Interviewer: The target is the endoribonuclease YbeY from Pseudomonadota: MSVNIQIATKSDEVPRPEDIRRWAEHALDLCAEEMAMTVRVVGIEEGTELNERWRKGTGPTNVLAFCIDDLEISPPLLGDVVICAPVVDMEAHRDGKVANAHWAHLVIHGTLHLLGYNHVDPIDAEKMEQLERELLHDLRYPDPYI

The starting design is a 67-residue minibinder: GELKTRLRIYLDDGPIRDFAPGSDEVREHLGFIKDLFAENAEETEDEEERATSESIAEQIKEILEAH

Folding the sequences together gives this model.
């Protein structure tokens, strides 16, 4: 697996790149073949710019998954997961979650989107959420949906 | 061009944008990703990671130039 980790912020509350890589790779291990992706960790300014540019939203959001389909390169490039560190940390504090547990969930969540999972309807949502619970449990993290 | 590549963007609640093959948005994002892998190749101290990042960046560049 080729997971490119980019820390594009100076926040000292960002998890270690090796932990972020481990979380993404755990989800990627669902695939039999080598896959490439990027996890980019950003601050408020870039997070806001990306959310407004690509989503037409206001302000930053916690995670954006840019899914690339039908790109003929080797290894296959799934796309990128962009995580806004200040938003994720605020959510963890607000909800009483351990910071790394919330981070691991969002990295895995974004990676599953790159792998083609979605939660548009209730059946797809249950499949994705159950898989997230299982992957997080393997990593010794609690169920994020309690 | 006739670039077949599609870009879909997800938030928590499913895809919020879907960009058709050959659109300017797809080309722009592939260029951004090419630059990210090129940057990683320059910054990493791992020879295998460097080689993979260079290869990915070069392959994306060739696709964008061919289409």
């Amino acid at each position: 697996m080729s997971v490119n980790i980019q820390i594009a912020t100076k926040s000292d509350e960002v998890p270690r790149p090796e932990d972020i890589r481990r979380w993404a790779e755990h989800a990627l291990d669902l695939c039999a073949e080598e896959m490439a992706m990027t996890v980019r960790v950003v601050g408020i300014e870039e997070g806001t710019e990306l959310n407004e540019r690509w989503r037409k939203g206001t302000g930053p959001t916690n995670v954006l998954a840019f899914c690339i389909d039908d790109l003929e390169i080797s290894p296959p490039l799934l796309g990128d997961v962009v995580i806004c560190a200040p938003v994720v940390d605020m959510e963890a504090h607000r909800d009483g979650k351990v910071a790394n547990a919330h981070w691991a969930h969002l990295v895995i969540h974004g990676t599953l989107h790159l792998l083609g999972y979605n939660h548009v309807d209730p059946i797809d949502a249950e499949k994705m959420e159950q898989l997230e619970r299982e992957l997080l449990h393997d990593l010794r993290y609690p169920d994020p949906y309690i | 061009g006739e670039l077949k590549t599609r870009l879909r963007i997800y938030l928590d609640d499913g895809p919020i944008r879907d960009f058709a093959p050959g659109s300017d948005e797809v080309r722009e994002h592939l260029g951004f990703i090419k630059d990210l892998f090129a940057e990683n190749a320059e910054e990493t101290e791992d020879e295998e990671e460097r080689a993979t990042s260079e290869s990915i960046a070069e392959q994306i560049k060739e696709i964008l130039e061919a289409h």

How does it sit?

Designer: Every structure and outcome here is computed, not measured. The binder's first strand pairs with the target, its Arg6, Arg8 and Tyr10 making backbone hydrogen bonds to target Asp69, Cys67 and Ala65. Binder Leu7 and Ile9 rest against target Trp54 and Phe66. The first helix stretches from target Arg53 past Asp80 to Asn4, and the second lies along the target loop from Leu71 to Pro75. Each candidate is compared with its parent, the best design so far.

Interviewer: What does p.Arg17Ser/p.Asn40Ser do to the binder?

Designer: Predicted affinity holds level, so the parent stays. Ser17, in the second strand, gives up arginine's hydrogen bond to the target Trp54 backbone. Ser40, in the first helix, trades packing against target Asn4 for hydrogen bonds to Asn4 and Gln6.

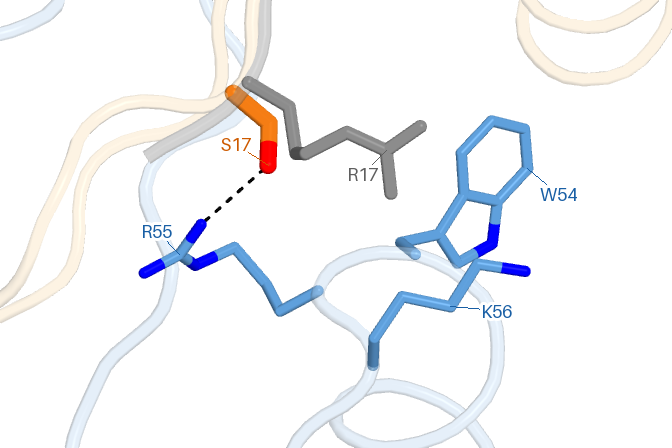
p.Arg17Ser, with the old side chain gray, the new one orange, and target Trp54, Arg55 and Lys56 blue. These views use one predicted model apiece and draw its polar contacts as dashes; the text follows the consensus of the predictions, so the two can differ.

Interviewer: And p.Arg8Ala, in the first strand?

Designer: Predicted affinity is about the same, and it is not kept. The salt bridge to target Asp69 and the packing against Cys67 go, but the backbone bond to Cys67 survives, suggesting that the side chain is dispensable.

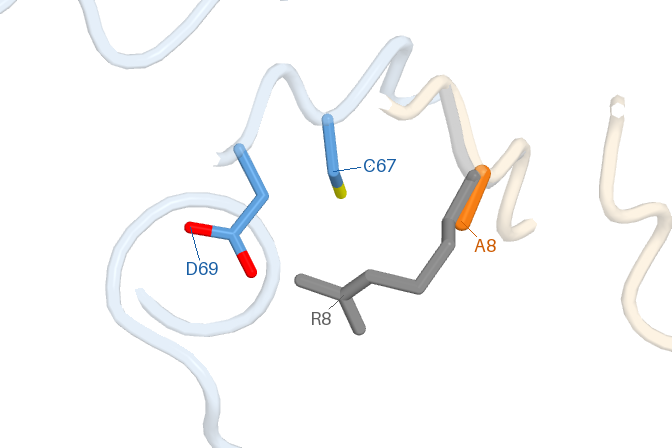
p.Arg8Ala beside target Cys67 and Asp69.

Interviewer: How does p.Pro15Leu/p.Ile33Arg fare?

Designer: Predicted affinity falls. Binder position 15 has no lasting target contact either way, while Arg33 stays against target Asp80 and adds a salt bridge. A charge may be costly so near target Ile68 and Leu77, but either substitution could be responsible.

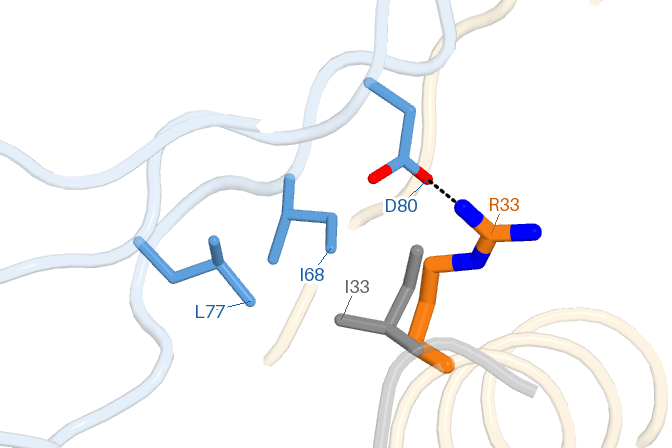
p.Ile33Arg among target Ile68, Leu77 and Asp80.

Interviewer: What about p.Leu30Lys, in the first helix?

Designer: It lowers predicted affinity. Leucine lies against target Ile68 and Leu71, whereas lysine keeps only Leu71. This greasy patch probably offers little compensation for taking a charged group out of water.

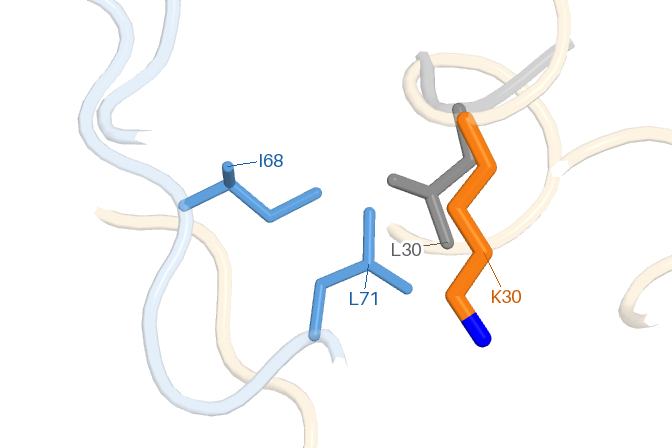
p.Leu30Lys with target Ile68 and Leu71.

Interviewer: What comes of p.Tyr10Phe?

Designer: There is no real change in predicted affinity, so tyrosine stays. Phenylalanine preserves the backbone bond to target Ala65 and the packing against Cys67 and His113, losing Asn118. The hydroxyl appears to add little.

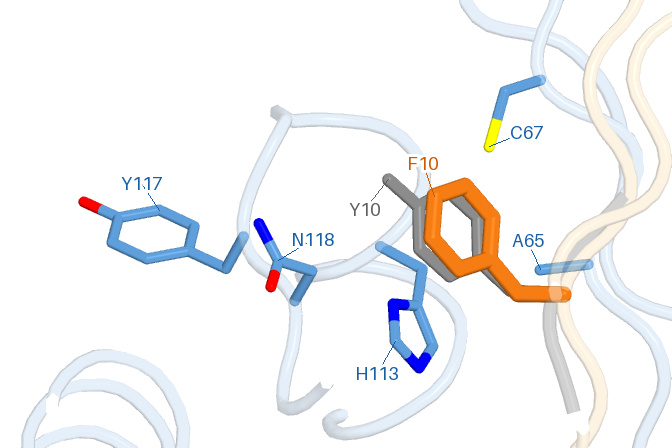
p.Tyr10Phe near target Ala65, Cys67, His113 and Asn118.

Interviewer: And p.Ile33Tyr?

Designer: Predicted affinity falls. Beyond isoleucine's contact with target Asp80, tyrosine reaches Ile68, Leu77 and Gly79 and hydrogen bonds to the target backbone. However, binder Leu30 loses target Ile68, and binder Phe37 loses target Asn4. The larger ring may unsettle its neighbours on the helix.

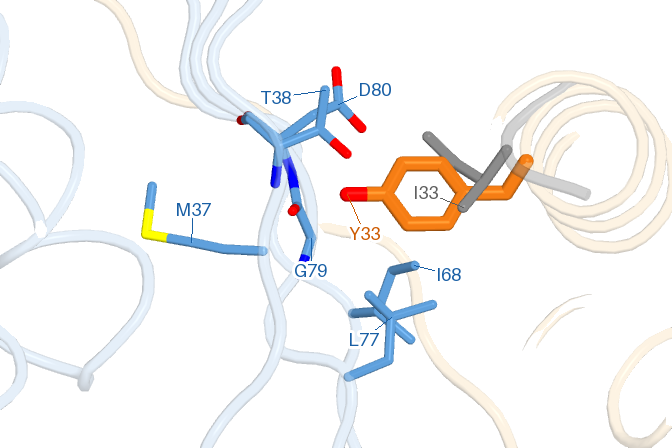
p.Ile33Tyr among target Ile68, Leu77, Gly79 and Asp80.

Interviewer: How does the candidate with p.Asp12Gly/p.Leu36Asp compare?

Designer: It roughly matches the parent in predicted affinity and is set aside. Gly12, in a loop, loses a backbone hydrogen bond to target His119. Asp36, like leucine, touches and hydrogen bonds to target Gln6, though it brings a negative charge near target Asp80.

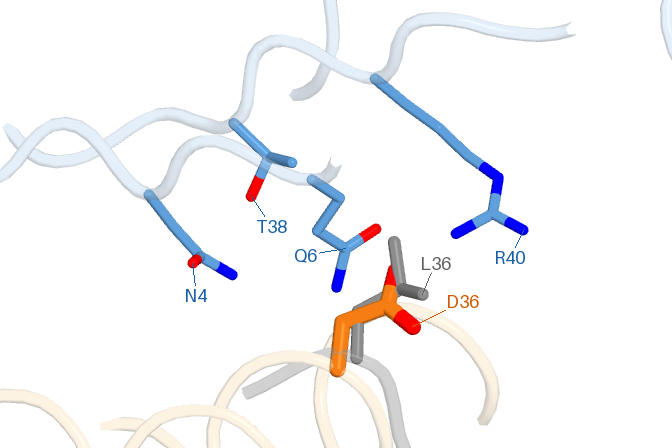
p.Leu36Asp with target Asn4, Gln6, Thr38 and Arg40.

Interviewer: What happens with p.Arg8Ala/p.Phe37Pro?

Designer: Predicted affinity falls sharply. Ala8 again loses the bridge to target Asp69, but that substitution is tolerated alone, which points to Pro37. It abandons phenylalanine's packing against target Asn4 and Leu77 and, lacking a backbone amide hydrogen, may also distort the first helix.

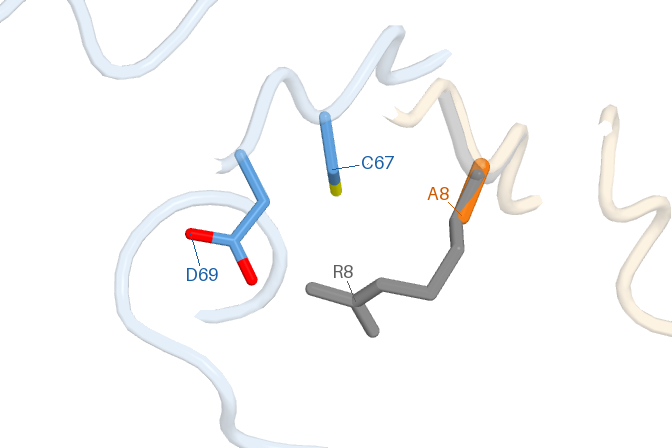
p.Arg8Ala next to target Cys67 and Asp69.

Interviewer: And p.Arg17Pro?

Designer: Predicted affinity hardly moves, and the parent stands. Proline only grazes target Trp54 and loses the hydrogen bond to its backbone. As with serine, that bond seems expendable.

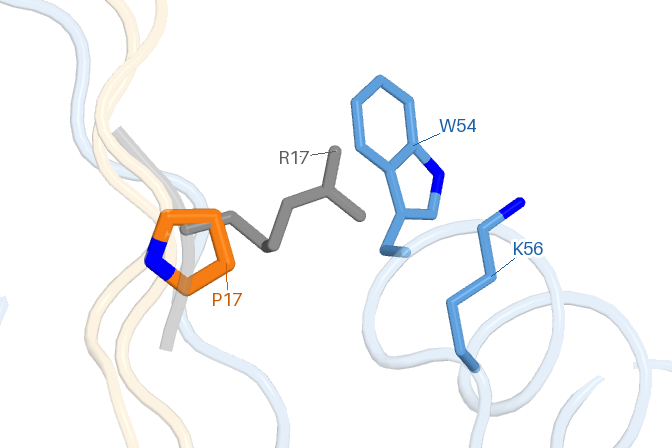
p.Arg17Pro near target Trp54 and Lys56.

Interviewer: What does p.Asn40Thr do?

Designer: It leaves predicted affinity about level and is not adopted. Threonine retains the packing against target Asn4 and adds hydrogen bonds to Asn4 and Gln6. These may merely replace bonds to water.

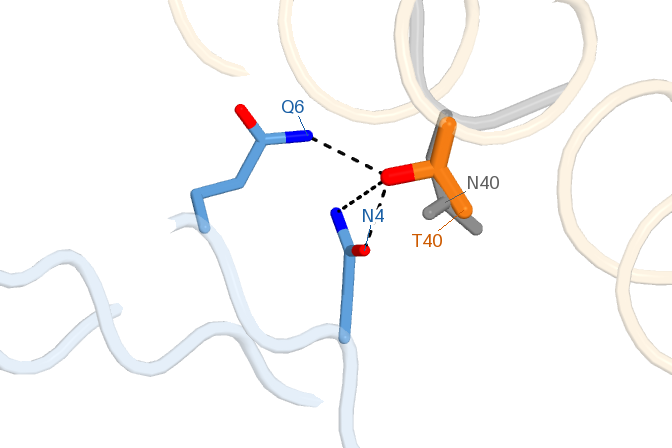
p.Asn40Thr beside target Asn4 and Gln6.

Interviewer: How about p.Lys4Pro?

Designer: Predicted affinity is essentially unchanged, so lysine remains. Either residue only brushes target Asp70 from the binder's opening loop, which seems to accommodate proline.

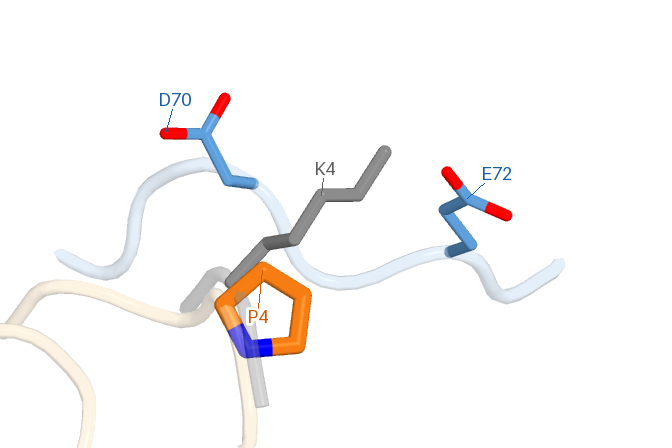
p.Lys4Pro with target Asp70 and Glu72.

Interviewer: And p.Phe19Asp/p.Phe37Leu?

Designer: The fall in predicted affinity is large. In the parent, Phe19 leans on target Trp54, and Phe37 on target Asn4 and Leu77. This candidate cannot be placed reliably, so its contacts are unknown. Removing both rings plausibly matters, but their shares cannot be separated.

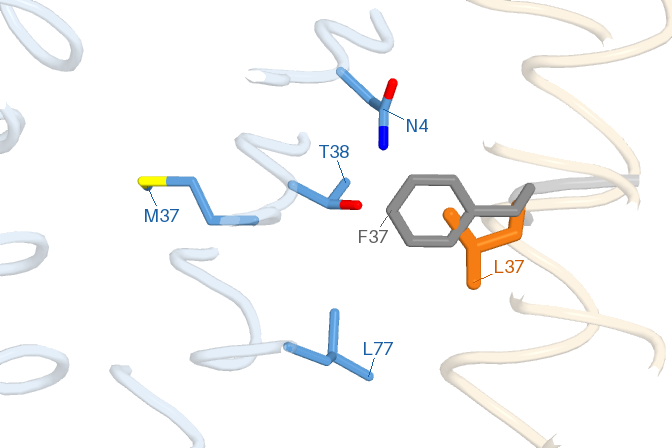
p.Phe37Leu with target Asn4, Met37, Thr38 and Leu77.

Interviewer: What about p.Pro15Ser, in the second strand?

Designer: Predicted affinity rises, and this candidate becomes the parent. Serine, like proline, has no persistent target contact. Elsewhere, binder Asp12 gains a salt bridge to target Arg55 and a hydrogen bond to Thr61, and binder Arg6 bridges to target Asp70, although some packing against target Cys67 and Asn118 goes. Serine may act indirectly by letting the nearby loop settle differently.

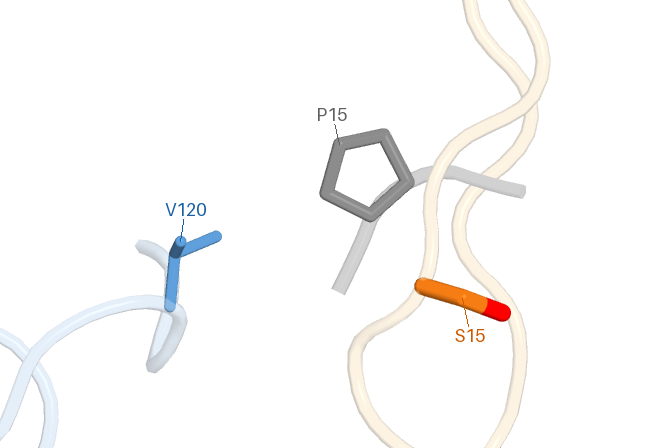
p.Pro15Ser with target Val120.

Interviewer: How does p.Ile9Val/p.Ile63Thr fare on that parent?

Designer: It raises predicted affinity, and both substitutions carry forward. Val9 still meets target Trp54 and Phe66, and Thr63, in the second helix, still meets target Leu71, which binder Thr5 no longer touches. The contacts do not explain the gain, and neither substitution can take the credit alone.

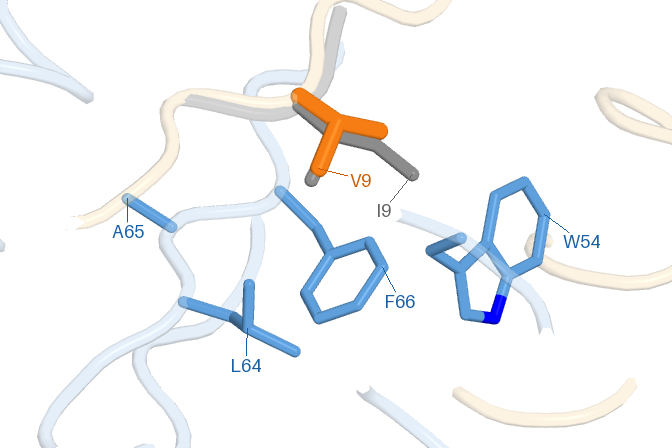
p.Ile9Val among target Trp54, Leu64, Ala65 and Phe66.

Interviewer: And p.Gly14Pro?

Designer: Predicted affinity falls steeply. Both residues only skim target His119 and Val120, but binder Asp12 loses its links to target Arg55 and Thr61. Glycine allows backbone angles that proline cannot adopt, and the adjoining loop may need them.

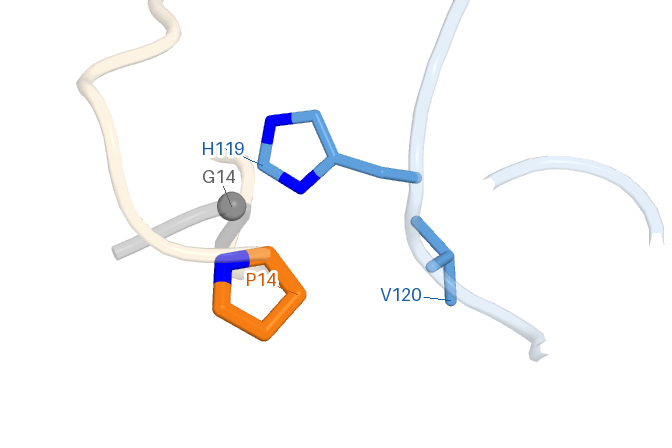
p.Gly14Pro near target His119 and Val120.

Interviewer: What comes of p.Arg6Lys?

Designer: Predicted affinity stays much the same, so arginine is retained. Lysine keeps the backbone pairing with target Asp69 and the salt bridge to Asp70, while the bridge to Asp69 becomes simple packing. Either positive side chain seems to suit this acidic spot.

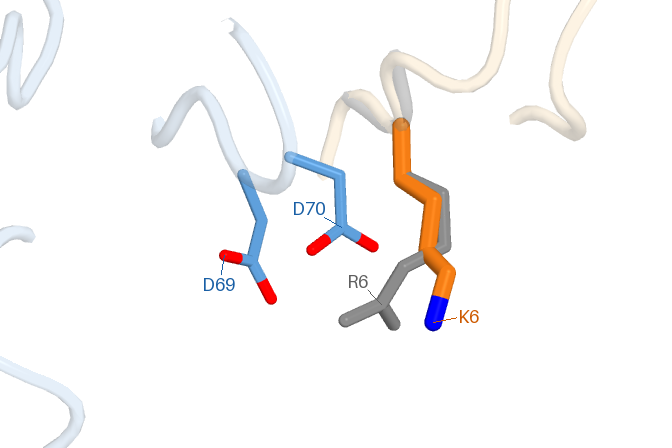
p.Arg6Lys beside target Asp69 and Asp70.

Interviewer: What does p.Val9Ala do?

Designer: It brings a fall in predicted affinity. Alanine touches target Phe66 but no longer Trp54, whereas valine and isoleucine reach both. A lone methyl group is probably too small to span the two rings.

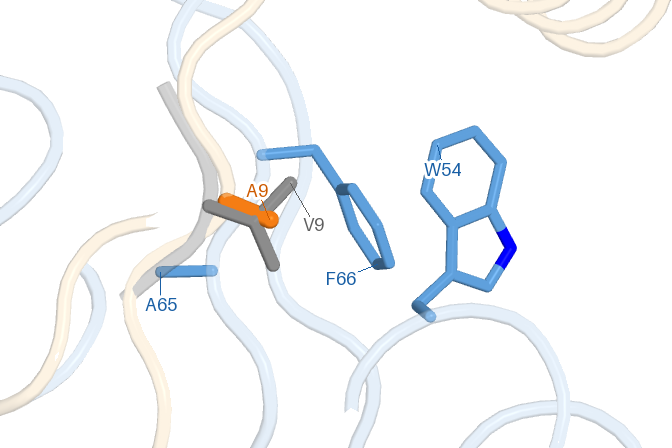
p.Val9Ala with target Trp54, Ala65 and Phe66.

Interviewer: How about p.Tyr10Gln/p.Leu11Phe?

Designer: Predicted affinity is comparable to the parent's, and neither is kept. Gln10 holds the backbone bond to target Ala65 without packing there, still touches Cys67 and His113, and adds a hydrogen bond to His113. Phe11 extends leucine's contact with target Arg55 to Trp54 and Leu64. Gains and losses may cancel.

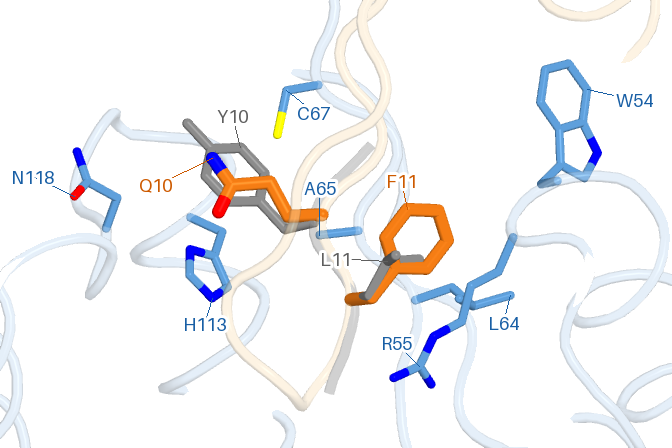
p.Tyr10Gln/p.Leu11Phe among target Trp54, Arg55, Leu64, Ala65, Cys67 and His113.

Interviewer: And p.Leu7Trp?

Designer: Predicted affinity falls a long way. Tryptophan contacts target Trp54 and Phe66 as leucine does, but binder Val9, Tyr10 and Ile33 lose their packing against target Trp54, Ala65 and Ile68, respectively. The bulky ring probably crowds an already filled site.

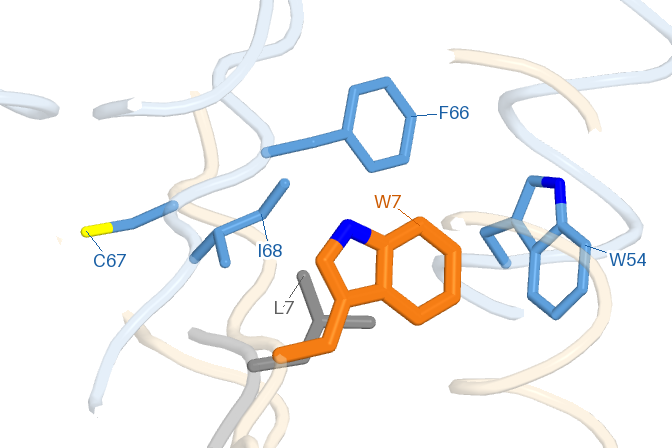
p.Leu7Trp beside target Trp54, Phe66, Cys67 and Ile68.

Interviewer: Which design is best overall?

Designer: The one carrying p.Ile9Val/p.Pro15Ser/p.Ile63Thr, with higher predicted affinity than the start and a confidently modelled interface: GELKTRLRVYLDDGSIRDFAPGSDEVREHLGFIKDLFAENAEETEDEEERATSESIAEQIKETLEAH

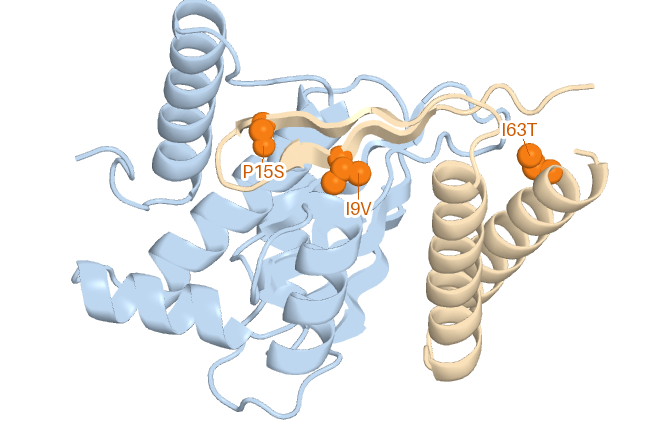
The whole final complex, with the target pale blue, the binder pale orange, and the side chains from p.Ile9Val/p.Pro15Ser/p.Ile63Thr as orange spheres.

Interviewer: What does this target want from a binder?

Designer: The predictions favor a strand paired through its backbone at binder positions 6, 8 and 10, where the side chains have some latitude. Positions 7 and 9 are more demanding: medium aliphatic residues, here leucine and valine, suit target Trp54 and Phe66, while tryptophan at 7 and alanine at 9 are disfavored.

Around that strand, they favor keeping binder Phe19 against target Trp54, and hydrophobic Leu30, Ile33 and Phe37 on the binder's first helix. Binder Gly14 and Ser15 appear to help Asp12 reach target Arg55 and Thr61. Threonine serves at binder position 63, at least alongside Val9.

The predictions argue against proline at binder positions 14 and 37, though it is tolerated at 4 and 17, and against lysine at 30 or tyrosine at 33. Extra hydrogen bonds alone do not reliably raise predicted affinity, so the better prospect is a side chain that fits without displacing its neighbours.